Interviewer: The target is an HTH hxlR-type domain-containing protein from Nitrososphaerota: MQNIPQLDSKSRKMVQCDVSDIWHVLGRTWSLVILRNLSTNETIRFNELKRLVSGISSTVLSDRLSELESHGLVIKKIYQEIPVRVEYSLTRQARELEEILGDLGQWANKWKPKQKKES

The starting minibinder is: SLTLQEKLIEAAARLEAIQNFLSTSTDPEASKRGNEELAATFRRIKRLARRIAAGEVSGDDDD

A model of the two together, with the target as the first chain:
Amino acid sequence: MQNIPQLDSKSRKMVQCDVSDIWHVLGRTWSLVILRNLSTNETIRFNELKRLVSGISSTVLSDRLSELESHGLVIKKIYQEIPVRVEYSLTRQARELEEILGDLGQWANKWKPKQKKES
Amino acid sequence: SLTLQEKLIEAAARLEAIQNFLSTSTDPEASKRGNEELAATFRRIKRLARRIAAGEVSGDDDD
């Protein structure tokens, strides 16, 4: 009766690889603070973002932004002006992720283990 | 002494605390250390979550 090929296993493997790559990207130094600063701004230029992330070099910031863009978390917008204007923002996916991280923090603060209890 | 679930909750709370510190920090050296700790804490959350999903309970061997 049903004659549907089994294509979901290949698709599931590809999705698993993508999720694993995102976890790796977010676990790199600077990535989460960059994401947080982008989440509090609708759009932002490179030099302003660098100023907000104290201690980051231009080279590292550029590398992290490129990596985040390649994983679908950051949008780079180029405006054809004189001089050229480049702005960065979060994708919808990344804005939802930041909301989830905020909710996780609130949940954790409610339920964190007692510090003074002896057993 | 803490279970893996309790350690995960503690790590998630630490992640948010570090993020809050970084949002107001202007000291480049404290910012670098805070960002290193943020990344390390995030990786620890991933490890703890994987162990819980695998059915483990004890966190005694988690550094």
């Amino acid at each position: 009766m049903q004659n549907i090929p089994q294509l979901d296993s290949k698709s599931r493997k590809m999705v698993q690889c993508d999720v694993s790559d995102i976890w790796h990207v977010l676990g790199r130094t600077w990535s989460l603070v960059i994401l947080r600063n982008l989440s509090t701004n609708e759009t932002i230029r490179f030099n302003e973002l660098k100023r907000l992330v104290s201690g980051i070099s231009s080279t590292v910031l550029s590398d992290r932004l490129s990596e985040l863009e390649s994983h679908g978390l950051v949008i780079k917008k180029i405006y054809q002006e004189i001089p050229v204007r480049v702005e960065y923002s979060l994708t919808r996916q990344a804005r939802e992720l930041e909301e989830i991280l905020g909710d996780l923090g609130q949940w954790a603060n409610k339920w964190k283990p007692k510090q003074k209890k002896e057993s | 002494s803490l279970t893996l679930q309790e350690k995960l909750i503690e790590a998630a709370a630490r992640l948010e605390a570090i993020q809050n510190f970084l949002s107001t920090s202007t000291d480049p050296e404290a910012s670098k250390r805070g960002n290193e700790e943020l990344a390390a804490t995030f990786r620890r959350i991933k490890r703890l979550a994987r162990r819980i999903a695998a059915g483990e309970v004890s966190g005694d061997d988690d550094d």

Designer: Every structure and outcome here comes from computational prediction rather than measurement.

Interviewer: What happens to binding when the binder carries L15Y and L38V?

Designer: It probably deteriorates. Binder Leu38, in helix 2, rests against target Leu32, which Leu15 in helix 1 only grazes. The variant cannot be placed reliably, and neither replacement can be singled out.

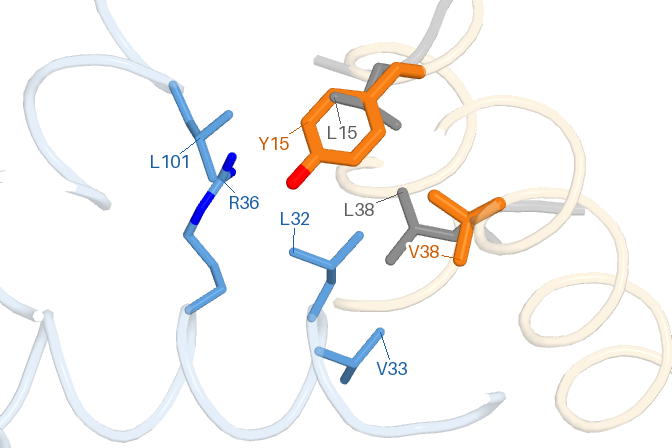
L15Y and L38V near target Leu32 and Val33, with old side chains gray, new ones orange and target residues blue. Throughout, dashed lines are the polar contacts of just the one model drawn; the text follows the consensus of the predictions, so the two can differ.

Interviewer: Does L15H make a stronger binder than the working design, still the starting sequence?

Designer: No, a weaker one is predicted, with an uncertain pose. Although Leu15 only brushes target Leu32, polar histidine may suit that greasy neighbour poorly.

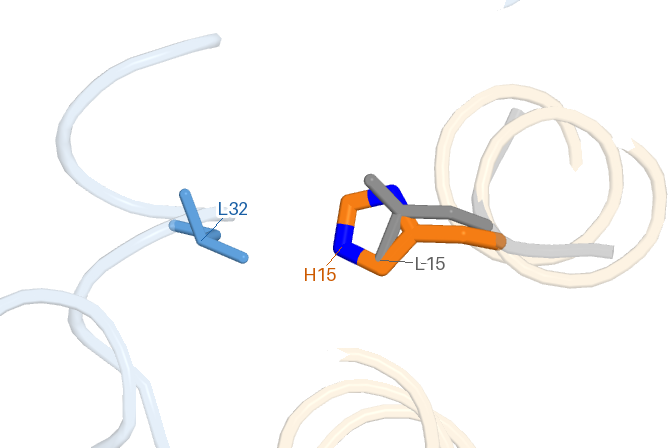
L15H overlaid on the earlier pose, beside target Leu32.

Interviewer: How do E16K and R33K affect the bound state?

Designer: It is predicted to be destabilised, with no dependable pose. Binder Glu16 originally meets target Gly105 and forms a salt bridge with target Arg36, while binder Arg33 has no steady partner. Lysine at 16 plausibly turns attraction into repulsion.

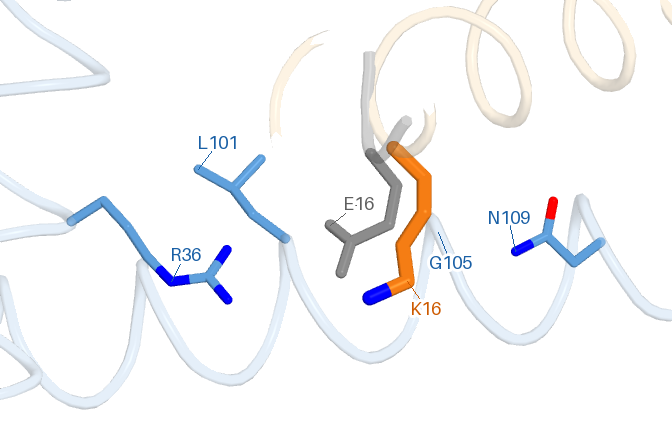
E16K near target Arg36 and Gly105.

Interviewer: How would you describe the impact of A13L on binding?

Designer: Positive, most likely. Leucine keeps alanine's contacts with target Ala108 and Lys112 and also reaches Asn109, apparently filling spare room beside helix 1. Binder Leu8 and Ile45 gain contacts with target Trp107 and Leu104 respectively, though binder Ser31 loses a hydrogen bond and Ala39 its packing. A13L joins the working design.

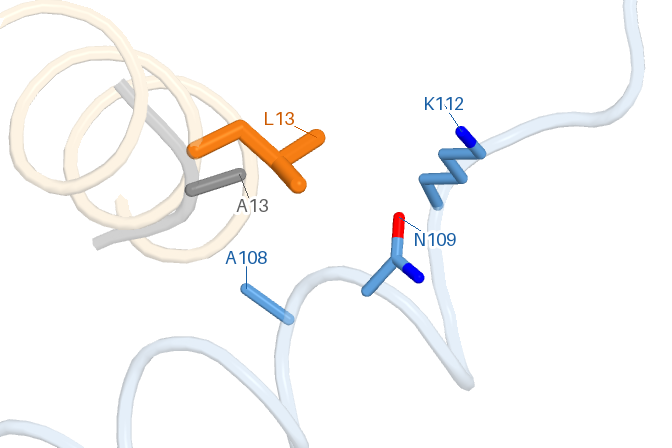
A13L beside target Ala108, Asn109 and Lys112.

Interviewer: Does the design with Q19M and I45G lose affinity?

Designer: Yes, predicted affinity falls. Met19 keeps glutamine's contact with target Arg36 and adds Leu32, but Gly45 gives up target Leu104. That loss, or glycine's tendency to loosen helices, may outweigh the gain.

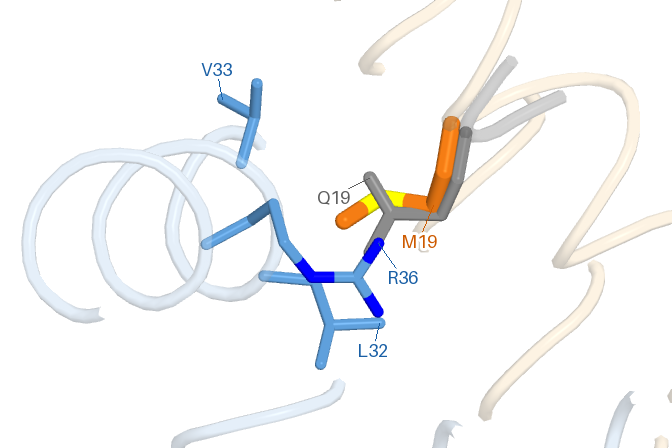
Q19M near target Leu32, Val33 and Arg36.

Interviewer: What happens with N35Y and F42L?

Designer: Binding probably deteriorates sharply, and no clear pose emerges. In helix 2, Asn35 lies against target Trp30 and Val33, while Phe42 nestles among target Trp23, Leu26, Gly27 and Leu32. Tyrosine may crowd the first site, and leucine may underfill the second.

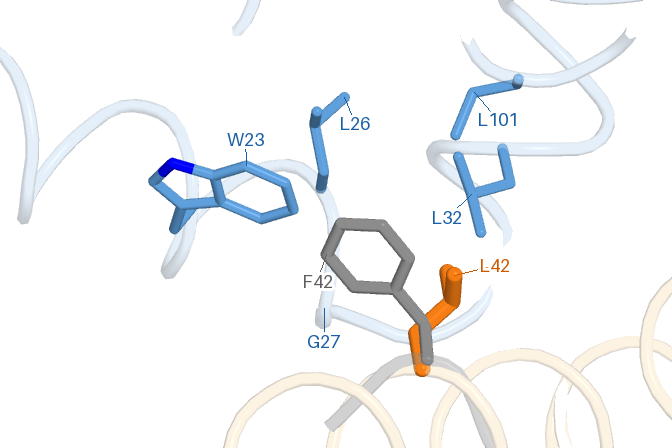
F42L overlaid on the earlier pose, among target Trp23, Leu26 and Leu32.

Interviewer: Is the design with L13V and L15Y a stronger binder?

Designer: No, it is predicted to be much weaker, and its placement is unresolved. Valine is shorter and less comfortable in helices, so it may forfeit Leu13's reach to target Asn109. Tyrosine may also fit poorly beside target Leu32.

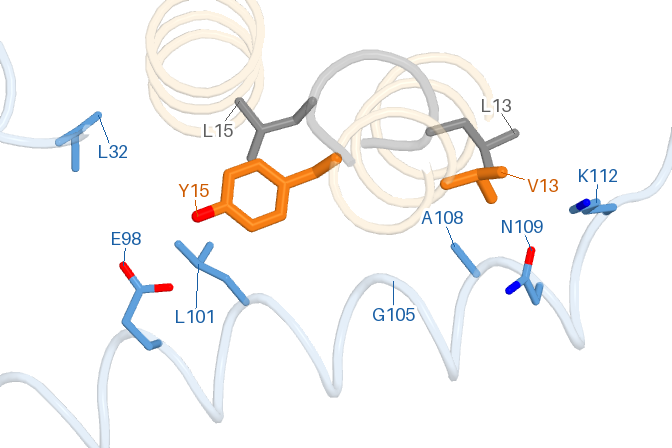
L13V and L15Y with target Leu32, Ala108, Asn109 and Lys112.

Interviewer: What do Q5E and L13A do to the bound state?

Designer: The prediction is strong destabilisation, without a trustworthy pose. Binder Gln5 has no steady contact, so losing leucine's packing around target Asn109 is the simpler explanation, though the added charge could matter.

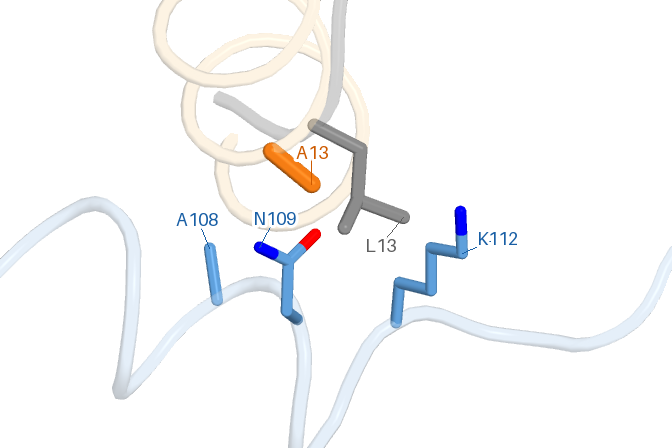
L13A beside target Ala108, Asn109 and Lys112.

Interviewer: What is the impact of L15F and A39L on binding?

Designer: Very negative, most likely. Binder Leu15 skims target Leu32, and binder Ala39 skims target Gly27, Arg28 and Thr29. The new contacts are uncertain, but either site may lack room for more bulk.

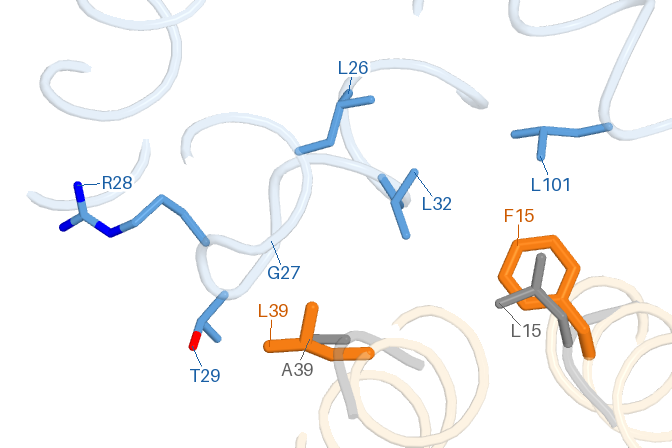
A39L and L15F near target Gly27, Arg28, Thr29 and Leu32.

Interviewer: Do E16T and F42L cost affinity?

Designer: Yes, a large loss is expected, with no settled pose. Binder Glu16 sits against target Gly105, which threonine may not reach. Leucine again removes the aromatic ring beside target Trp23, though both designs containing F42L carry another replacement.

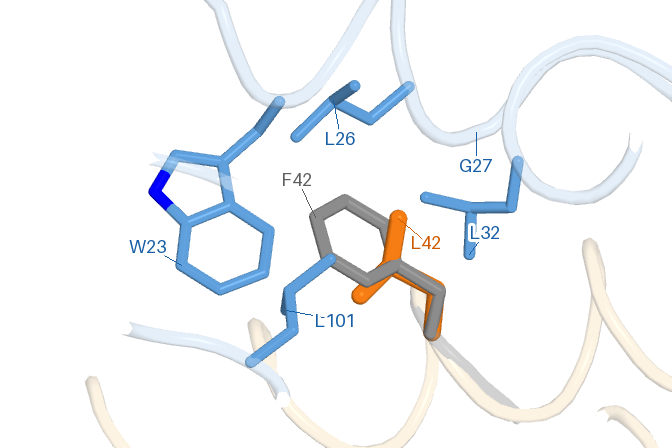
F42L among target Trp23, Leu26 and Leu32.

Interviewer: What happens with E16L and F42T?

Designer: Binding probably deteriorates greatly, and the geometry is unclear. Small, polar threonine seems a poor match for the hydrophobic target patch around Trp23 and Leu26. Losing glutamate beside target Gly105 may contribute.

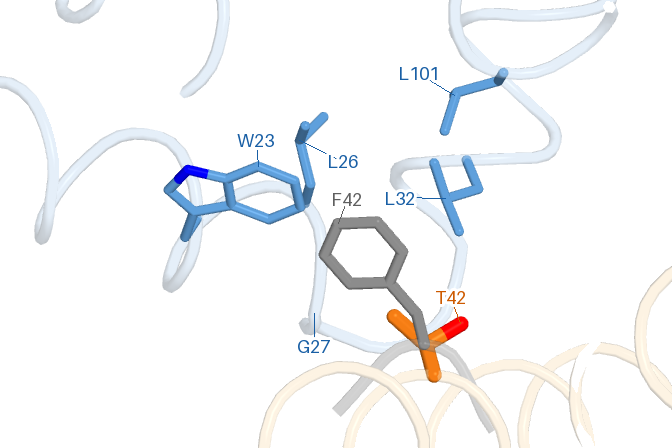
F42T overlaid on the earlier pose, among target Trp23, Leu26 and Leu32.

Interviewer: Do L13A and N20D make a stronger binder?

Designer: No, a weaker one is predicted. Ala13 retains target Ala108 and Lys112 but loses Asn109, and binder Leu8 and Ile45 lose their packing too. Position 20 has no steady contact either way, so the result plausibly reflects undoing A13L.

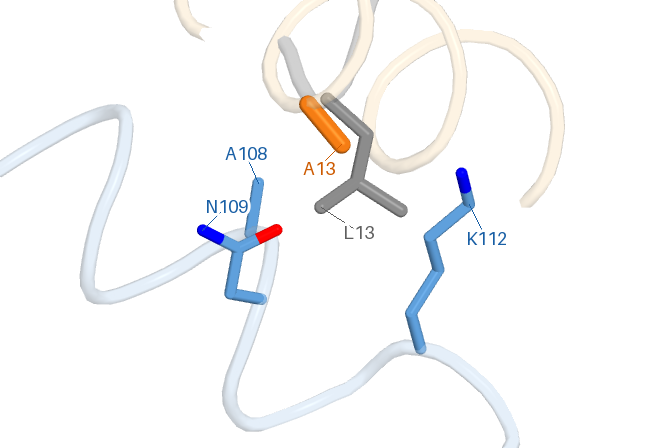
L13A with target Ala108, Asn109 and Lys112.

Interviewer: How do S25V and K32I affect the bound state?

Designer: It is predicted to be greatly stabilised. Loop position 25 still only grazes target Ser54, and Ile32, like lysine, leans on target Trp30. Binder Ser31 regains its hydrogen bond to the target's Ser54 backbone. Nonpolar isoleucine may suit the tryptophan ring better, but the contacts hardly explain so large a gain. Both replacements enter the working design.

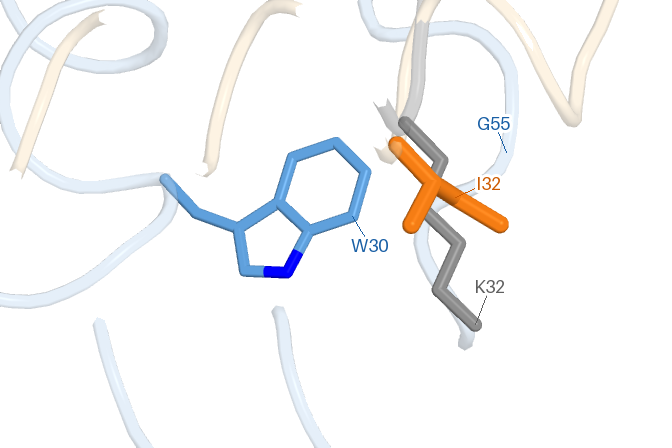
K32I near target Trp30 and Gly55.

Interviewer: How would you describe the impact of T26Y and R43Q?

Designer: Strongly negative, most likely, leaving the pose in doubt. The backbone of binder Thr26 hydrogen-bonds to target Ser54, and binder Arg43 to the backbone of target Gly27. Tyrosine might distort the binder's loop, while glutamine might fall short of Gly27.

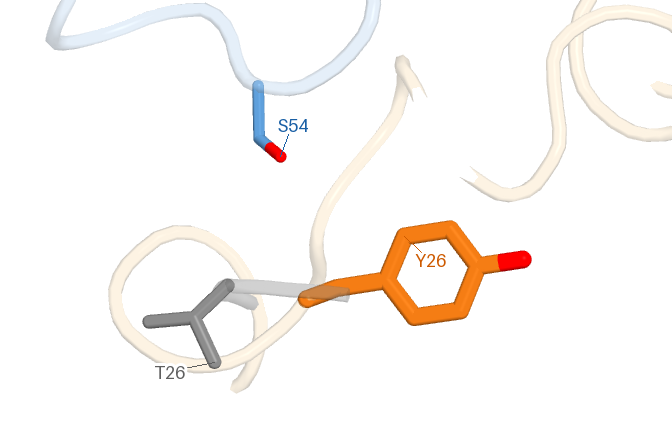
T26Y overlaid on the earlier pose, beside target Ser54.

Interviewer: Does the A39E variant lose affinity?

Designer: Yes, predicted affinity drops steeply, and no reliable pose remains. Alanine only brushes the target from Gly27 to Thr29, yet replacing it alone is enough. Together with the design containing A39L, this suggests tight space, although burying a charge could also hurt.

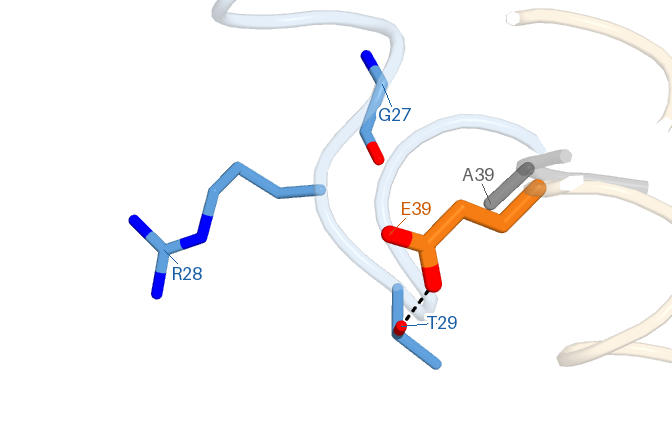
A39E beside target Gly27, Arg28 and Thr29.

Interviewer: What happens with E36H and K46I?

Designer: Binding probably improves. Where Glu36 scarcely reaches target Thr29, histidine rests against it and forms a hydrogen bond. Ile46 keeps lysine's contact with target Trp23, perhaps offering a better hydrophobic match. Binder Glu16 also gains a hydrogen bond to target Asn109. Both replacements are kept.

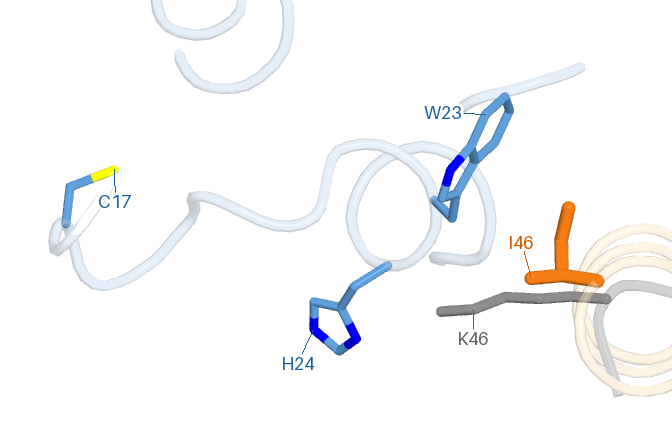
K46I near target Cys17, Trp23 and His24.

Interviewer: Which design is best overall?

Designer: The one carrying A13L, S25V, K32I, E36H and K46I, predicted to bind far better than the start: SLTLQEKLIEAALRLEAIQNFLSTVTDPEASIRGNHELAATFRRIIRLARRIAAGEVSGDDDD

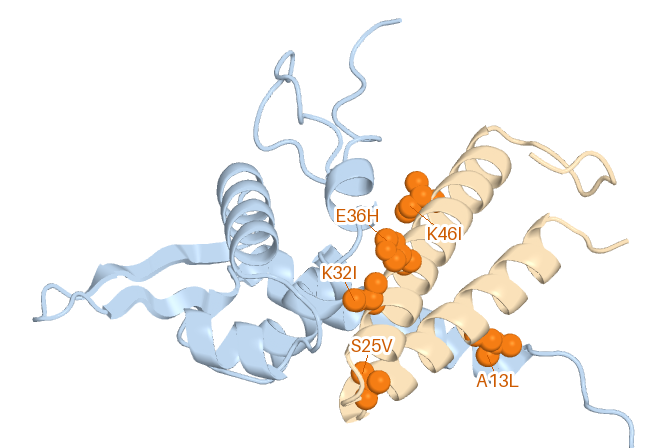
The final complex, with the target pale blue, the binder pale orange and side chains that differ from the start as orange spheres.

Interviewer: What does this target want from a binder?

Designer: The predictions favor hydrophobic packing from both helices. In helix 1, Leu8, Ile9, Ala12 and Leu13 cover the target from Leu104 to Lys112, with leucine preferred over alanine at 13. In helix 2, aromatic Phe42 fills the patch around target Trp23 and Leu32, flanked by binder Leu38 and Ile45. Isoleucines at 32 and 46 meet target Trp30 and Trp23, though each arrives with a second replacement.

Polar side chains complete the modelled interface: binder Glu16, Ser31, His36 and Arg43 hydrogen-bond to target Asn109, Ser54, Thr29 and Gly27 respectively, and binder Arg50 forms a salt bridge with target Asp21.

The predictions also favor keeping binder Leu15 and a small Ala39, despite their light contacts. They argue against rings at 15 and bulk or negative charge at 39 and, from paired replacements only, against shrinking Phe42, replacing Glu16 or putting glycine at 45.